# Shaping a Minibinder Against Vibrio Crl

The target was Crl, a sigma factor-binding protein from Vibrio. Its site combined exposed loops with neighboring strands and helices, mixing hydrophobic patches with charged side chains.

Target sequence: MPELSKEPTHHRLNAAFRLLGPYLREEQYQSGTYLFDCLAVCVNDKKSPEVREFWGWWMSLSHSNEQLFEAKYAIGRYDRAGNWVLEEPQPQALEEVHRTQKAFHAKLETLLKDQFGCELATCDPLLVDK

Starting minibinder, 90 residues: SKYISKNKARRLLQMLVSNPKYDKYSDMLQKLTEGLRDVDSSEETVIKIIEIFKDAIKEVAKTNDPDKKDLIEILSVLVIFLKQQLKKMQ

Predicted complex (target, then binder):
Amino acid sequence: MPELSKEPTHHRLNAAFRLLGPYLREEQYQSGTYLFDCLAVCVNDKKSPEVREFWGWWMSLSHSNEQLFEAKYAIGRYDRAGNWVLEEPQPQALEEVHRTQKAFHAKLETLLKDQFGCELATCDPLLVDK
Amino acid sequence: SKYISKNKARRLLQMLVSNPKYDKYSDMLQKLTEGLRDVDSSEETVIKIIEIFKDAIKEVAKTNDPDKKDLIEILSVLVIFLKQQLKKMQ
Repeated sequence: MPELSKEPTHHRLNAAFRLLGPYLREEQYQSGTYLFDCLAVCVNDKKSPEVREFWGWWMSLSHSNEQLFEAKYAIGRYDRAGNWVLEEPQPQALEEVHRTQKAFHAKLETLLKDQFGCELATCDPLLVDK
Repeated sequence: SKYISKNKARRLLQMLVSNPKYDKYSDMLQKLTEGLRDVDSSEETVIKIIEIFKDAIKEVAKTNDPDKKDLIEILSVLVIFLKQQLKKMQ
């Protein structure tokens, strides 16, 4: 059997990642590293939308080798200025952050395996079950 | 001021997509997300995007959803952002 391309192109990966949802930060792609983030739950929904802050996560995705991607996650607060700040949310908010993170990670893993024949690794203890 | 950056606008919409209380609007929110991606394309495109957002506000306003006021407030801030983008192009 002829061997398929071992390294998917940036264009193919970017197009596929867009379809996972509104998580890809295309403008922050740099040198084979893709950025994703998610605003999972509002810190204070009594504030006007333009000043709201959010608990959530961000993640960098890069090749470890031709057939393996590595995801590095962080959890924190998306502040009013539009910056991620490392900070642990209180338990109720953290539960929602974890829910969105696990759901996204599962979709990404399936996509990488099914469409590109690539495995997905992470050292995040929450996501390495099984 | 109710002015927000393009990056903040995309993230507000992402938050709506991710929140289960707005799942009944998922098709609408997906259409808005696709429209917002093209906000830098052309004046004609931005005008069409503004109308899509205004139509979405009208549809939400017709519902008896107890969460509609917050959704309309967020969408209204996004319309303000789109009108600013249009003004920059003119």

The binder's first helix lay across target Pro22, Asp37, Leu39, Phe54 and Tyr78, while its fourth helix met target Pro49 and Arg52. All structures and binding outcomes here were predicted from modeled interfaces, not measured. Each mutant was made from the running best and compared with it.

## 1. Mutant R10F

Predicted binding improved greatly with R10F, which was carried forward. In the binder's first helix, Arg10 had formed a salt bridge with target Glu27, whereas phenylalanine only grazed target Pro22 and Arg25. Removing a positive charge near Arg25 may have helped, but such light contacts did not explain so large a gain.

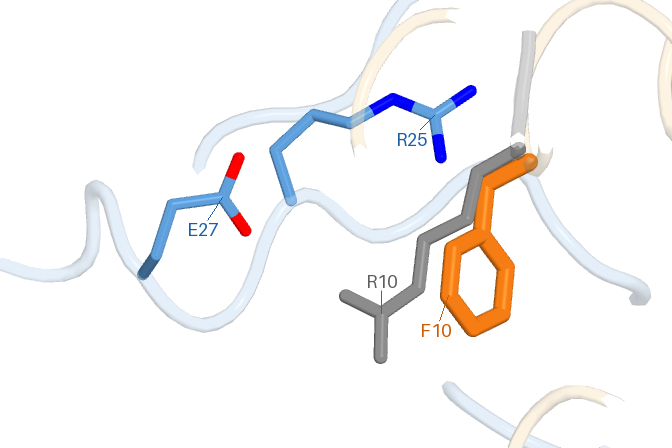
R10F near target Arg25 and Glu27, with the old side chain gray, the new one orange and target residues blue. Dashes in these pictures mark polar contacts in a single prediction; the description keeps to bonds found in a majority of the models.

## 2. Mutant K2Q

In the K2Q mutant, predicted recognition of the target was poorer than in the running best, and the mutation was dropped. Binder Lys2, in a loop, had only brushed target Glu50, while glutamine packed against it. The closer fit may not have repaid the loss of a positive charge beside that acidic residue.

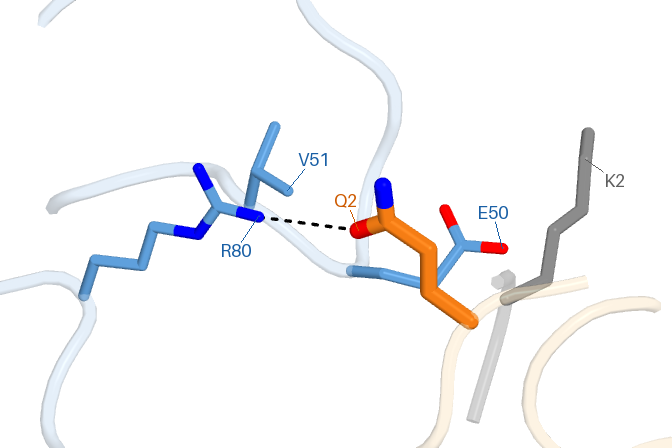
K2Q with target Glu50, Val51 and Arg80.

## 3. Mutant R11F

The prediction for R11F was a large loss in affinity, and it was discarded. Arg11, in the binder's first helix, had lain against target Arg25, Leu39 and Tyr78 and formed a salt bridge with target Asp37. The mutant could not be placed reliably, leaving its contacts unknown. A nonpolar ring probably made a poor partner for the aspartate's carboxylate.

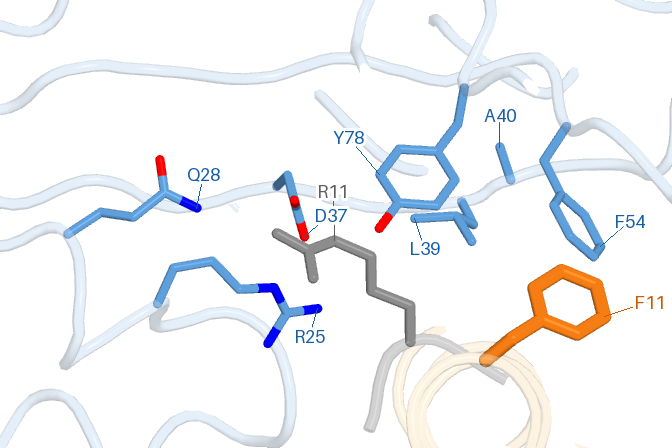
R11F among target Arg25, Asp37, Leu39 and Tyr78.

## 4. Mutant N7H/R37Y

The N7H/R37Y mutant was predicted to bind more avidly than the running best, and both mutations were kept. In the binder's first helix, Asn7 had scarcely reached target Glu27; histidine packed against target Arg25 and Tyr78 and hydrogen-bonded to Asp37 and Tyr78. In the second helix, binder Arg37 had engaged target Arg18 and Gly21; tyrosine spread across target Arg18, Pro22 and Glu26, bonding to the backbone of Gly21 and Leu24. Both rings offered flat surfaces with polar groups, but neither could be credited alone.

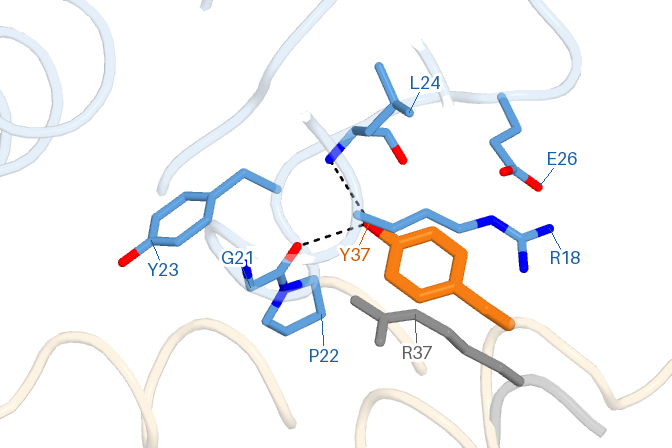
R37Y with target Arg18, Gly21, Pro22, Leu24 and Glu26.

## 5. Mutant Q14S

For Q14S, the computed binding verdict was favorable, and the mutation was retained. Gln14, in the binder's first helix, had pressed against target Pro22, Tyr23, Cys38 and Leu39. Serine kept the Tyr23 contact and a hydrogen bond to the Leu39 backbone, while binder Ser18 gained contact with target Thr100. A smaller polar side chain may have let the helix settle more comfortably.

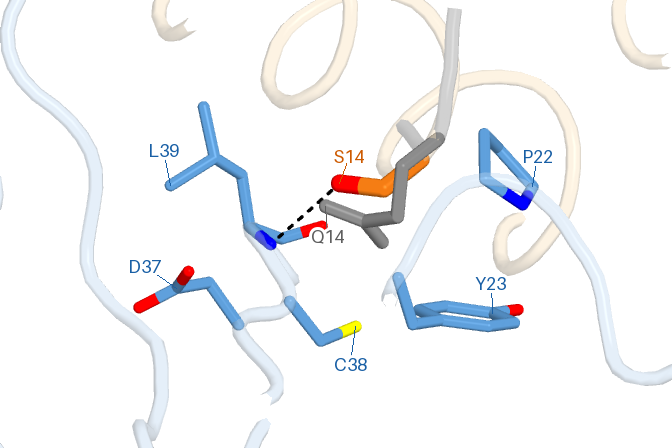
Q14S with target Pro22, Tyr23, Cys38 and Leu39.

## 6. Mutant K8Q

K8Q yielded a binder predicted to grip about as firmly as the running best, which stood. Lys8, in the binder's first helix, had hydrogen-bonded to the backbone of target Glu50 and Arg80 and rested against Glu50 and Tyr78. Glutamine kept only the Tyr78 contact, suggesting that those bonds contributed little or were offset elsewhere.

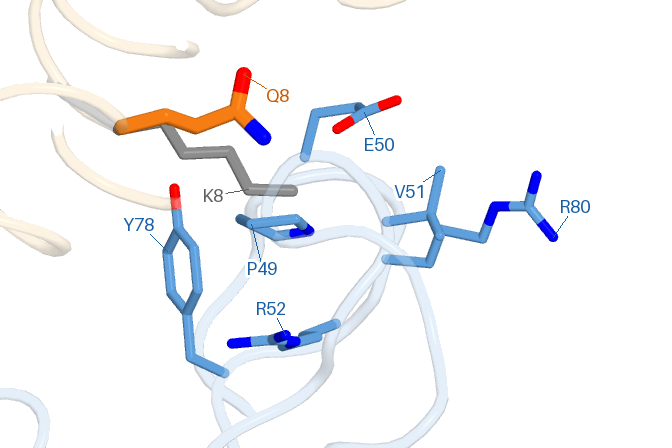
K8Q with target Glu50, Tyr78 and Arg80.

## 7. Mutant I4K

Predicted binding weakened with I4K, which was set aside. Binder Ile4, in the loop before the first helix, had packed against target Glu50. Lysine instead bonded to the backbone of target Ala81, and binder Lys8 also lost hold of Glu50. The branched, nonpolar isoleucine may have helped position this end of the binder.

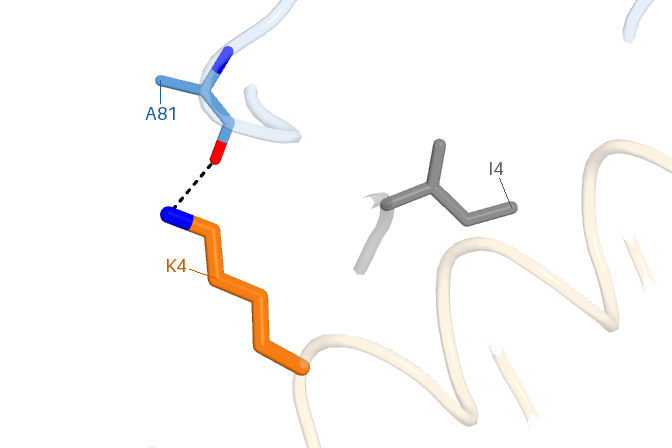
I4K near target Ala81, with the old binder superimposed on the new pose.

## 8. Mutant K2R/K8R

In the K2R/K8R mutant, modeled recognition roughly equaled that of the running best, and neither mutation was kept. In the binder's loop, Arg2 turned a glancing contact with target Glu50 into a salt bridge. In its first helix, Arg8 added hydrogen bonds to the backbone of target Pro49, Arg52 and Asp79. Meanwhile, binder Asp70 and Ile74 lost contacts with target Arg52 and Pro49, respectively. Exposed polar bonds compete with water, which may have limited their value.

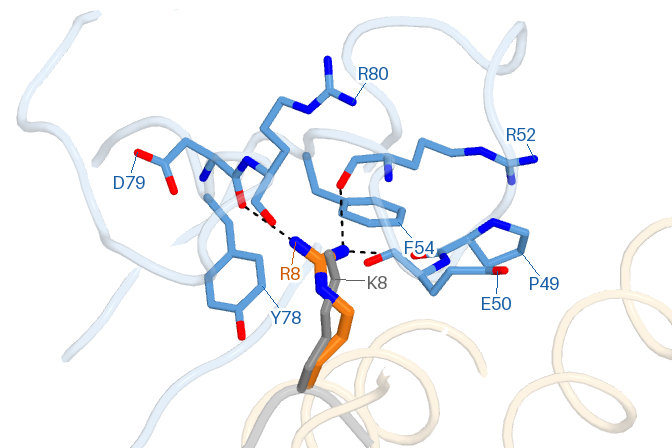
K8R with target Pro49, Glu50, Arg52, Asp79 and Arg80.

## 9. Mutant F53L

The prediction for F53L was no real difference in affinity, so Phe53 stayed. Neither side chain made lasting contact with the target from this position in the binder's third helix. Exchanging hydrophobic residues away from the interface probably left the binding surface largely intact.

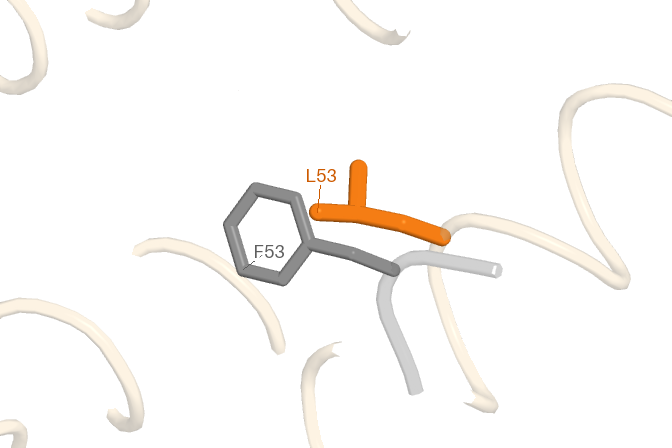
F53L, with no target residue near enough to draw.

## 10. Mutant V17G

The V17G mutant was expected to bind less avidly than the running best and was not retained. Val17, in the binder's first helix, had packed against target Pro22, whereas glycine only skimmed target Tyr23. Glycine offers no side chain and tends to loosen helices, and either effect could have accounted for the loss.

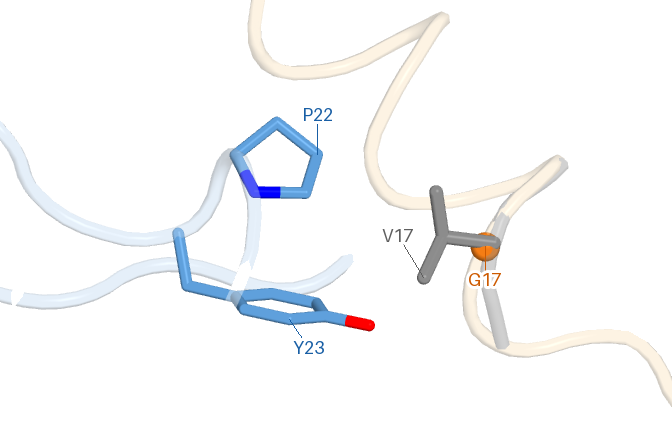
V17G with target Pro22 and Tyr23.

## 11. Mutant F10L

For F10L, the computed binding verdict was neutral, and Phe10 remained in the binder's first helix. Leucine rested on target Pro22, as phenylalanine did in the running best. This suggested that a sizable hydrophobic side chain could cover the proline without being aromatic.

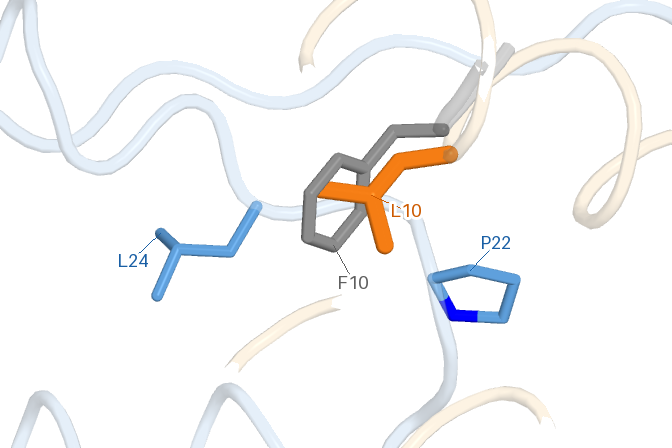
F10L with target Pro22 and Leu24.

## 12. Mutant Y37W

Y37W yielded a binder predicted to hold about as firmly as the running best, so Tyr37 stayed. From the binder's second helix, tryptophan preserved packing against target Arg18, Leu24 and Glu26, but gave up the Pro22 contact and the backbone bonds to Gly21 and Leu24. Broad aromatic coverage may have mattered more than those particular bonds.

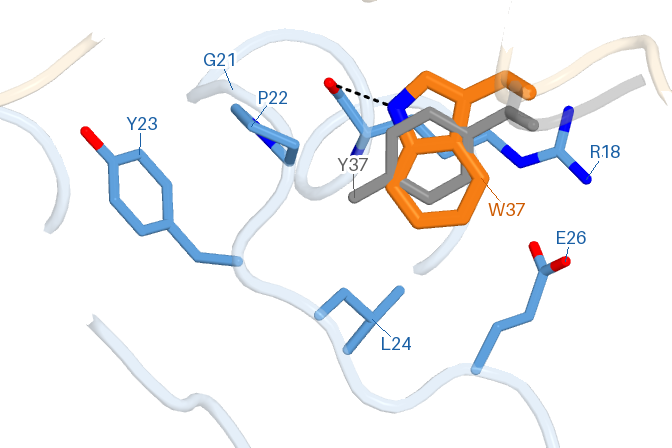
Y37W with target Arg18, Gly21, Pro22, Leu24 and Glu26.

## 13. Mutant K8G

Predicted binding was essentially unchanged with K8G, which was not adopted. In the binder's first helix, glycine lost the lysine's bonds to the backbone of target Glu50 and Arg80 and hardly reached target Tyr78. Together with the glutamine and arginine mutants, this implied that position 8 contributed little despite its contacts.

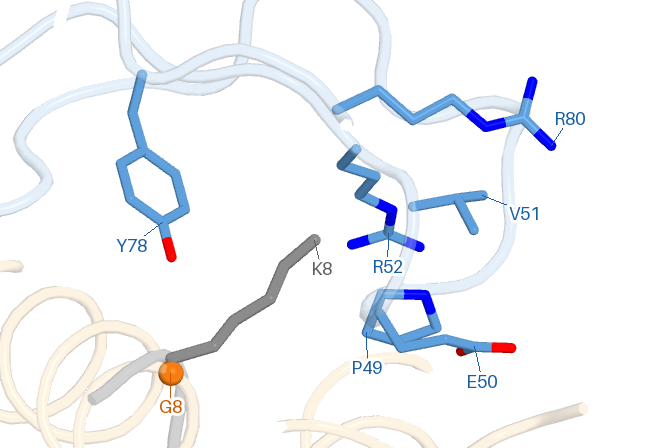
K8G with target Glu50, Tyr78 and Arg80.

## 14. Mutant T33M

In the T33M mutant, predicted recognition was far poorer than in the running best, and the mutation was rejected. Thr33, in the binder's second helix, had fitted against target Gly21 and Pro22; methionine touched only Pro22. Binder Phe10 also lost its packing on that proline, and binder Ser14 its bond to target Leu39. The longer side chain probably crowded a close fit and disturbed the first helix.

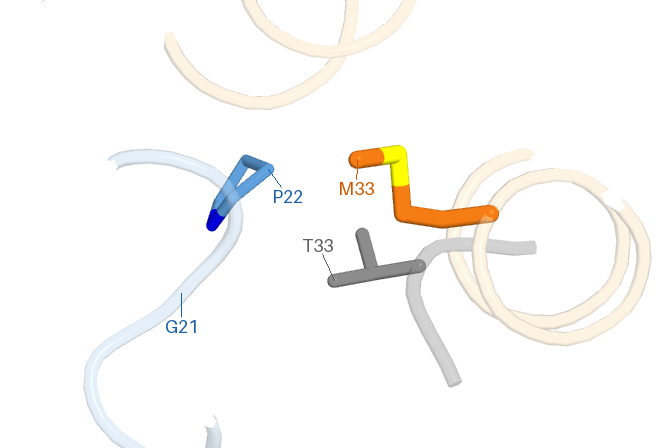
T33M with target Gly21 and Pro22.

## 15. Mutant F10V/S14Y

The prediction for F10V/S14Y was a large loss in affinity, and both mutations were dropped. In the binder's first helix, Val10 still met target Pro22. Binder Tyr14 packed against target Pro22 and Tyr23 and bonded to Tyr23, but lost serine's bond to the Leu39 backbone. Excess bulk at position 14 would agree with the Q14S result, although valine's contribution could not be separated.

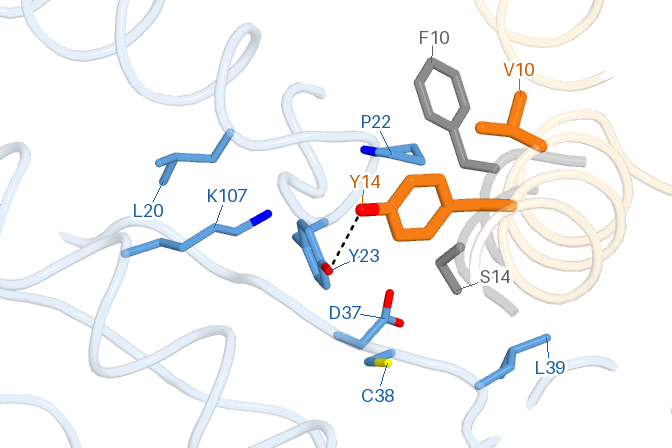
S14Y and F10V with target Pro22, Tyr23, Cys38 and Leu39.

## 16. Mutant R11Q/V77F

The R11Q/V77F mutant was expected to bind about as well as the running best and did not replace it. In the binder's first helix, Gln11 exchanged the salt bridge with target Asp37 for a hydrogen bond and still packed against target Leu39 and Tyr78. In its fourth helix, Phe77 kept valine's contact with target Pro49 and added Glu50. Either glutamine was an adequate polar substitute, or phenylalanine offset its cost.

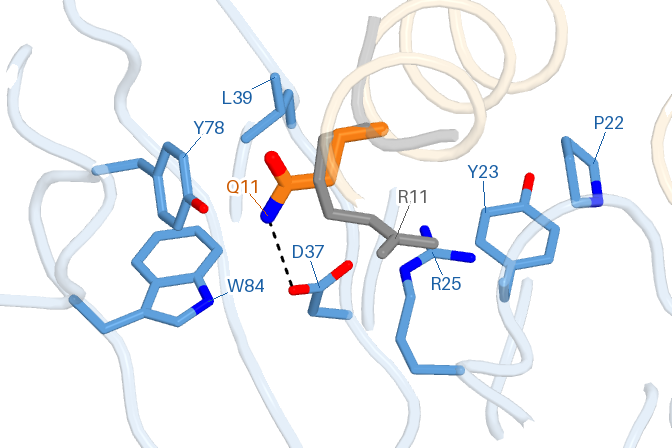
R11Q with target Asp37, Leu39 and Tyr78.

## What Crl wants from a binder

The best design carried N7H, R10F, Q14S and R37Y, and its predicted binding was far better than that of the start.

Final sequence: SKYISKHKAFRLLSMLVSNPKYDKYSDMLQKLTEGLYDVDSSEETVIKIIEIFKDAIKEVAKTNDPDKKDLIEILSVLVIFLKQQLKKMQ

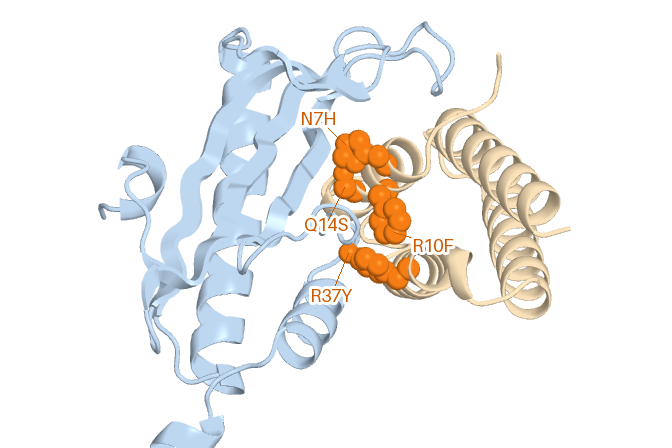
The final complex, with the target pale blue, the binder pale orange and side chains that differ from the start as orange spheres.

The predictions favored an interface carried by the binder's first helix, with hydrophobic cover for target Pro22 from phenylalanine or leucine at position 10 and valine at 17. Binder position 11 suited a long polar side chain able to engage target Asp37, and position 14 a small one bonding to the backbone of target Leu39. The second helix did best with compact Thr33 and an aromatic residue at 37, although Tyr37 was introduced only alongside binder His7. Near target Glu50, the models preferred binder Ile4 and a positive charge at position 2.

The predictions most strongly disfavored phenylalanine at binder position 11, methionine at 33, and tyrosine at 14 paired with valine at 10. Arginine at 10 and glycine at 17 were also costly. Position 8 tolerated every replacement tried, suggesting that a close fit around target Pro22 and Asp37 mattered more than extra polar bonds to the target's loops.